# Designing a minibinder for a Copia-like domain protein

The target is the Retrotransposon Copia-like N-terminal domain-containing protein.

Target sequence: MSGGEDLPKKPTAPKDTFSSETDSSTSPFYLHHSDSPGIVLVTQPLTGDNYPSWNRAMTMALEAKNKLGFVDGTINEPTSNSTLFTIWSRCNSMVLSWILNALSKDIANSVVFMKTACNVWINLKDRFSQFNAPWIFEI

Starting binder sequence: VLSPREKQAKADLIDFVRSLIDAQGGEDDPAFREVYSQAVSRAEALLEEAEEDEDEDEEADEEALRRLGELRLDAIQAIVDVIRAD

All structures and outcomes here are computed rather than measured, so real binding may differ.

## Around the target's V112 loop, and a site away from it

Binder G69, in helix 3, only grazes target V112. Is G69→F likely to hurt the interaction?

Result: Yes, it is predicted to hurt badly. The mutant has no reliable placement on the target, perhaps because a large ring cannot fit this close to the loop. The starting design remains the reference, the best design so far, on which each mutant is built.

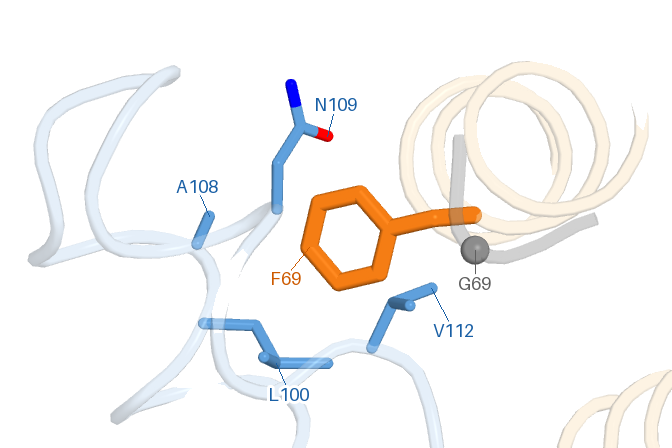
G69→F near target L100, A108, N109 and V112, with the old side chain gray, the new one orange and target residues blue. In every panel, a dashed line is a polar contact in that particular model; some don't hold up in repeat predictions, and the text doesn't count them.

Binder Q8, in helix 1, makes no lasting target contact. Is Q8→E harmful or helpful to the complex?

Result: Neither; it is predicted to be roughly neutral and is not kept. The glutamate also stays clear of the target, which probably explains why its charge matters little.

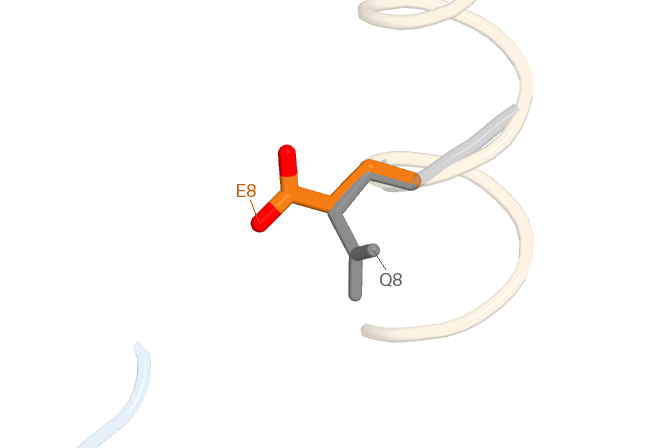
Q8→E, with the old binder overlaid on the new pose and no target residue near enough to draw.

Binder L20, in helix 1, rests on target P37 and S93. In helix 3, binder R72 hydrogen-bonds to the backbone of target V112 and M114, and binder L73 touches target L100 and V112. Is L20→P/R72→I/L73→V predicted to strengthen or weaken binding?

Result: It is predicted to weaken it greatly, leaving no convincing complex. Proline may distort the helix, and isoleucine cannot make arginine's side-chain hydrogen bonds, but the effects cannot be separated.

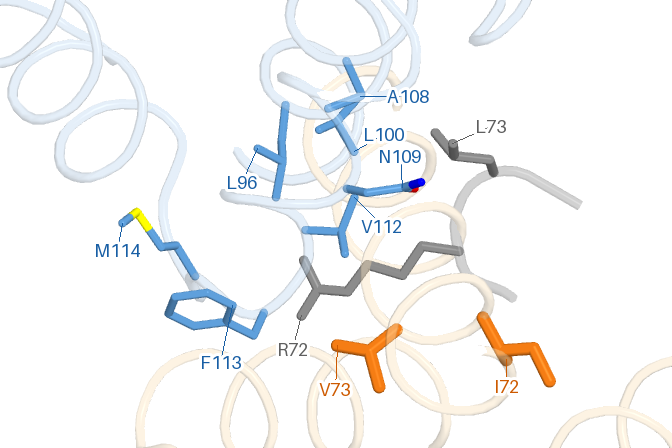
R72→I/L73→V on the reference pose, near target L100, V112 and M114.

Binder E70, in helix 3, just brushes target N109 and V112. Any binding penalty from E70→R?

Result: None; it brings a predicted bonus, and this mutant becomes the reference. The arginine brushes the same residues, so the contacts do not explain the gain.

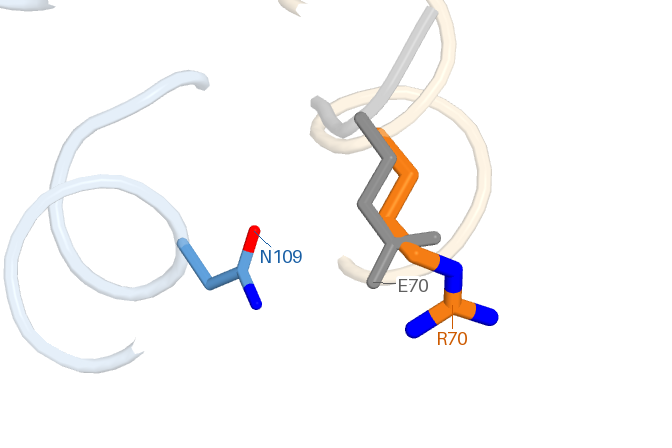
E70→R beside target N109.

Binder R72 leans on target V112 while bonding to the loop's backbone. Would R72→M hurt the binder's grip?

Result: Yes, modelled binding is far weaker, with no dependable bound arrangement. Methionine is long and flexible too, so the arginine's charged, hydrogen-bonding tip is probably what is missed.

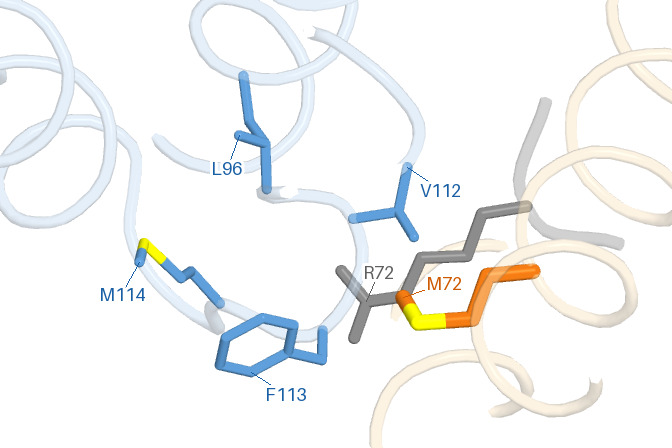
R72→M on the reference pose, near target V112, F113 and M114.

## The target's P37 loop and the helix beside it

Binder L20 lies against target P37, S93, M94 and S97. Binder A23, a turn further along, meets target R90, and binder R70 skims target N109 and V112. Is L20→E/A23→P/R70→L likely to hurt the interaction?

Result: Yes, severely, according to the prediction, which cannot place the binder with confidence. A charge in leucine's snug site and a proline within the helix are both plausible causes, though neither is tested alone.

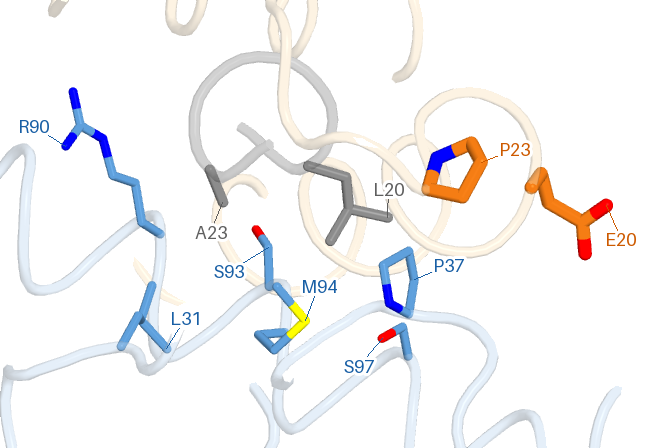
L20→E/A23→P on the reference pose, near target P37, R90, S93 and M94.

In helix 3, binder R72 bonds to the backbone of target V112 and M114, binder L73 touches target L100, A108 and V112, and binder I83 meets target P37. Is R72→Q/L73→N/I83→K harmful or helpful?

Result: It is predicted to be very harmful, and no clear binding mode emerges. Losing the arginine while turning nonpolar contacts polar may loosen much of helix 3.

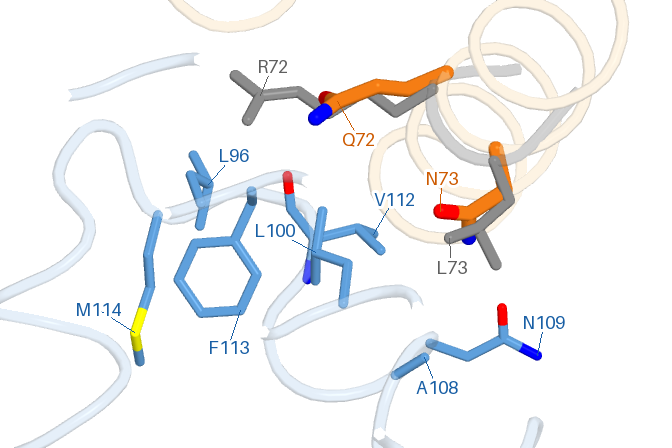
R72→Q/L73→N on the reference pose, near target L100, A108, V112 and M114.

Binder Q24, in helix 1, hydrogen-bonds to the backbone of target D35 and touches target S36. Is Q24→M predicted to strengthen or weaken binding?

Result: It is predicted to strengthen it, and becomes the reference. Methionine keeps the contact with target S36 but gives up the hydrogen bond. Binder R70 settles against target N109, while binder I76 and I83 lose target L100 and P37, respectively. A nonpolar side chain may suit this edge, though the contacts offer no clear explanation.

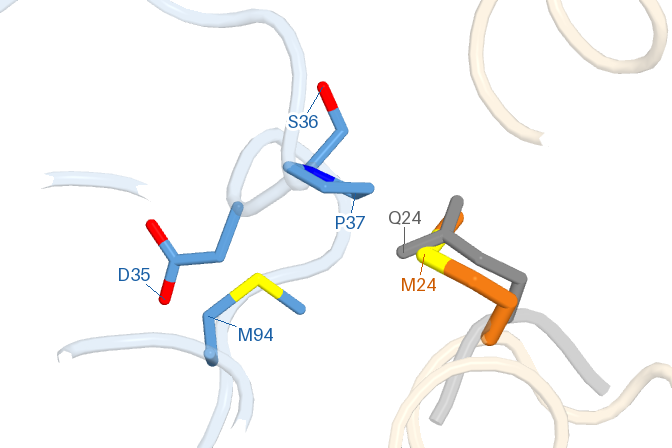
Q24→M near target D35, S36, P37 and M94.

Binder F16, in helix 1, sits on target S93 and L96. In helix 3, binder R66 grazes target N109 and V112, and binder I76 touches target P37 and S97. Any binding penalty from F16→L/R66→M/I76→K?

Result: Yes, a large predicted penalty, with no trustworthy pose. Removing the ring and putting a charge in a packed site could each weaken the center of the interface.

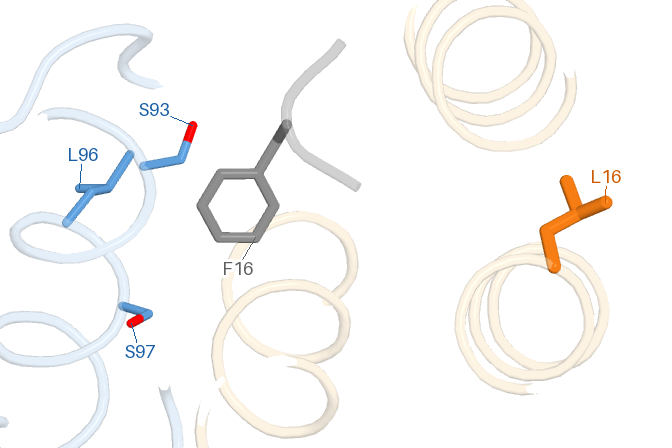
F16→L on the reference pose, near target S93, L96 and S97.

## Where binder helix 3 meets the target

Binder R70 touches target N109, binder R72 bonds to the backbone of target V112 and M114, and binder L73 rests on target L100 and V112. Would R70→F/R72→Q/L73→K hurt the grip?

Result: Yes, predicted binding is far weaker, although a complex is still modelled. Binder F70 touches target K105 and N109, binder Q72 touches target L100, and binder K73 bonds to that leucine's backbone. These and other new contacts apparently cannot offset the losses, which include the arginine's bonds to the loop.

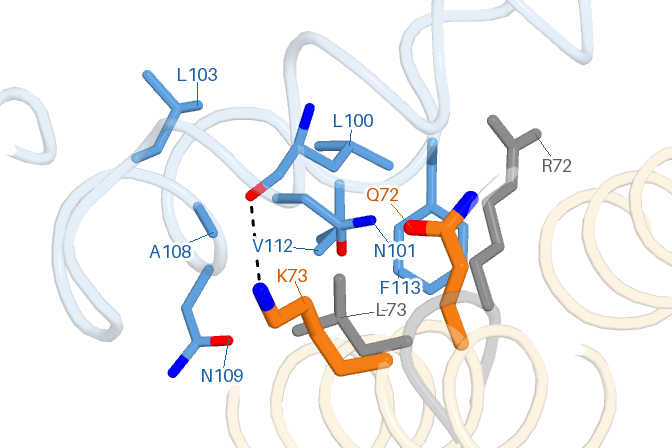
R72→Q/L73→K near target L100, N101, A108 and V112.

Binder E59, earlier in helix 3, has no stable target contact. Binder G69 skims target V112 and F113, near the backbone bonds made by binder R72. Is E59→A/G69→S/R72→N likely to hurt the interaction?

Result: Yes, it is expected to hurt greatly, and the mutant cannot be reliably positioned. Asparagine is probably too short to stand in for arginine, but this mutant cannot show what each replacement does alone.

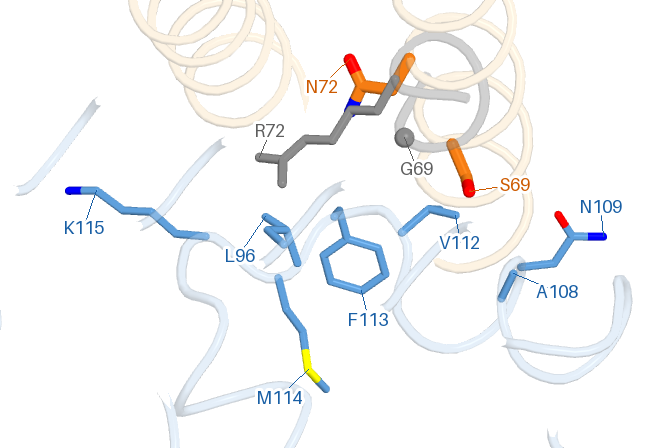
G69→S/R72→N on the reference pose, near target V112, F113 and M114.

## Target S89 and S93, and binder sites outside the interface

Binder V1, at the chain's start, and binder A11, in helix 1, make no lasting target contact. Binder S19, in the same helix, touches target S89. Is V1→S/A11→E/S19→N harmful or helpful?

Result: Helpful, by prediction, and all three replacements enter the reference. Binder N19 hydrogen-bonds to target S89, including its backbone, and to target S93, and lies against target R90. Binder D22 loses its salt bridge to that arginine. Binder S1 and E11 stay off the target, so the amide's pairing with the serines is a plausible cause, though it is not isolated.

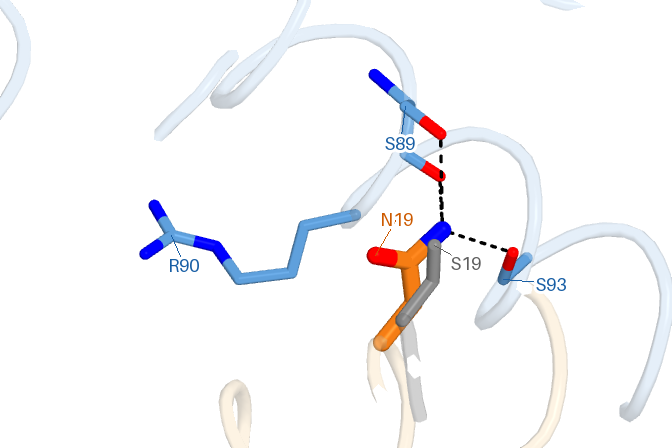
S19→N beside target S89, R90 and S93.

Binder Q38, in helix 2, does not engage the target. Is Q38→D predicted to strengthen or weaken binding?

Result: Neither; predicted binding stays about the same, and the reference is unchanged. Binder M24 picks up a contact with target S36, but the aspartate itself seems too distant to matter.

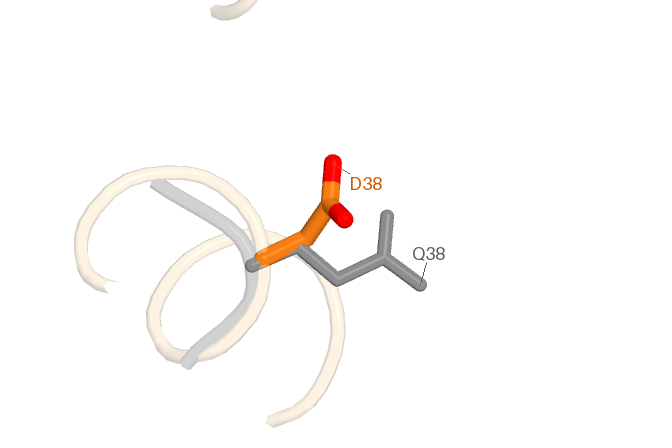
Q38→D, with no target residue close enough to show.

## Target F113 and the face of binder helix 1

Binder R5, in helix 1, has no regular target contact, and binder G69 lightly touches target V112 and F113. Any binding penalty from R5→K/G69→S?

Result: None; it is a predicted bonus, and both replacements join the reference. Binder K5 stays off the target, while binder S69 hydrogen-bonds to the backbone of target V111 and nestles against target V112 and F113. Binder A9, D12 and L13 also gain contact with target F113.

Serine may be small enough to fit while adding a bond, though it is not tested alone. Its earlier appearance alongside R72→N shows why a poor combination does not rule out each of its parts.

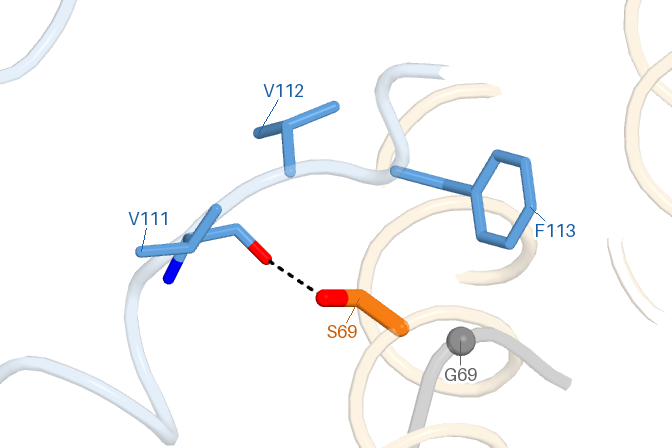
G69→S beside target V111, V112 and F113.

Binder L20 sits among target P37, S93, M94 and S97, and binder L73 touches target L100 and A108. Would L20→N/L73→R hurt the grip?

Result: Yes, computed binding falls sharply, and no credible complex remains. Polar or charged side chains probably match the nonpolar surfaces at these sites poorly, although either replacement could dominate.

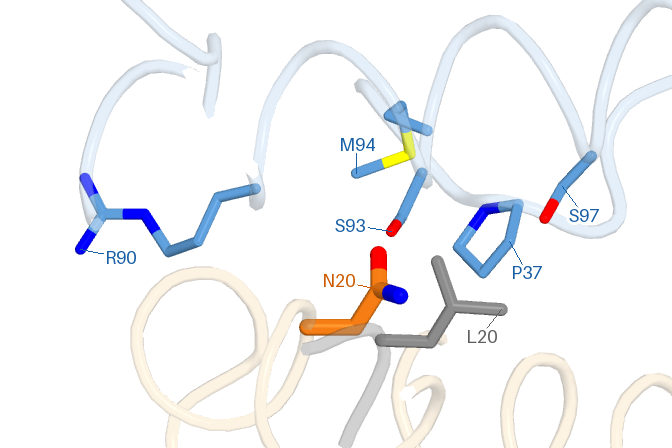
L20→N near target P37, S93, M94 and S97.

Binder D12, in helix 1, lies against target F113 and K115. Is D12→N likely to hurt the interaction?

Result: Yes, the predicted loss is large despite the similar shape. Binder N12 bonds to the backbone of target F113, but that residue loses its contact with binder L13 and its backbone-to-backbone bond with binder L65. A negative charge near target K115 may help hold the loop in place.

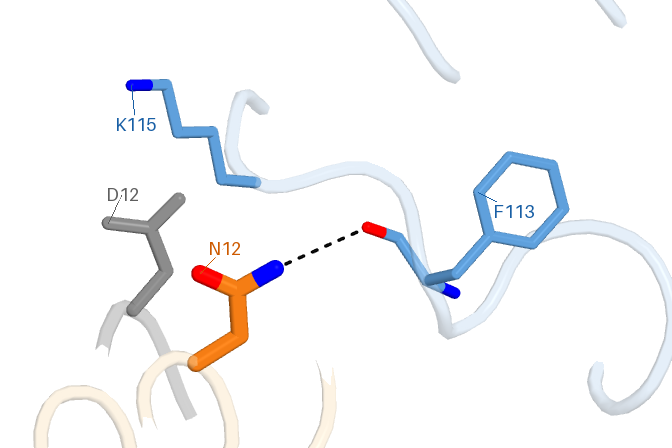
D12→N beside target F113 and K115.

Binder L13, next along helix 1, rests on target F113. Is L13→M harmful or helpful?

Result: Harmful in the prediction, so leucine stays. Methionine makes no consistent target contact, and binder N19 loses a hydrogen bond to target S89, although binder D22 gains contact with target R90. Branched leucine may support the aromatic ring better than a more flexible chain does.

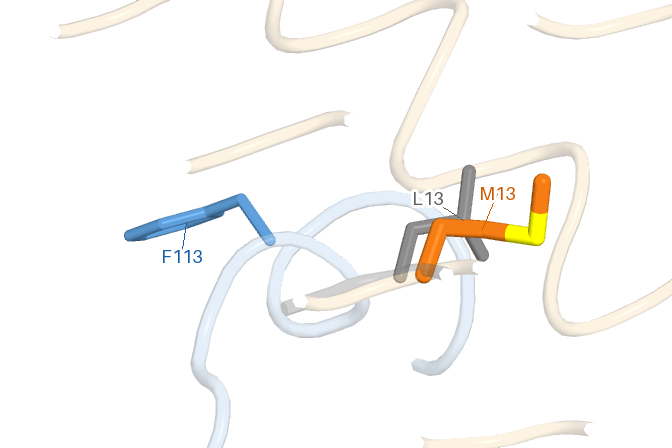
L13→M beside target F113.

## The whole interface

The best design carries V1→S/R5→K/A11→E/S19→N/Q24→M/G69→S/E70→R. It is predicted to bind far better than the starting design, with a confidently modelled interface.

Final binder sequence: SLSPKEKQAKEDLIDFVRNLIDAMGGEDDPAFREVYSQAVSRAEALLEEAEEDEDEDEEADEEALRRLSRLRLDAIQAIVDVIRAD

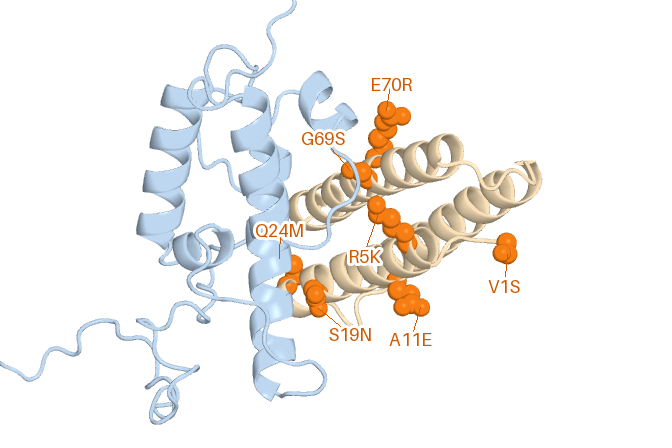
The final complex, with the target pale blue, the binder pale orange and side chains that differ from the start as orange spheres.

What does this target want from a binder?

At the target's V111 to K115 loop, the predictions favor backbone hydrogen bonds and close packing around target F113. That means arginine at binder position 72, aspartate at 12 and leucine at 13, each supported by a single replacement. A small residue such as serine suits position 69, and arginine is preferred to glutamate at 70.

Across the target's P37 loop and neighboring helix, they favor nonpolar binder residues F16, L20, L73 and I76, though this evidence comes from combined replacements. Methionine suits binder position 24, and asparagine at 19 can bond to target S89 and S93.

The predictions argue against a bulky ring at binder position 69, or losing the arginine at 72 or the charge at 12. Less certainly, they also disfavor proline in helix 1 and polar side chains at its nonpolar L20 site or at binder positions 73 and 76.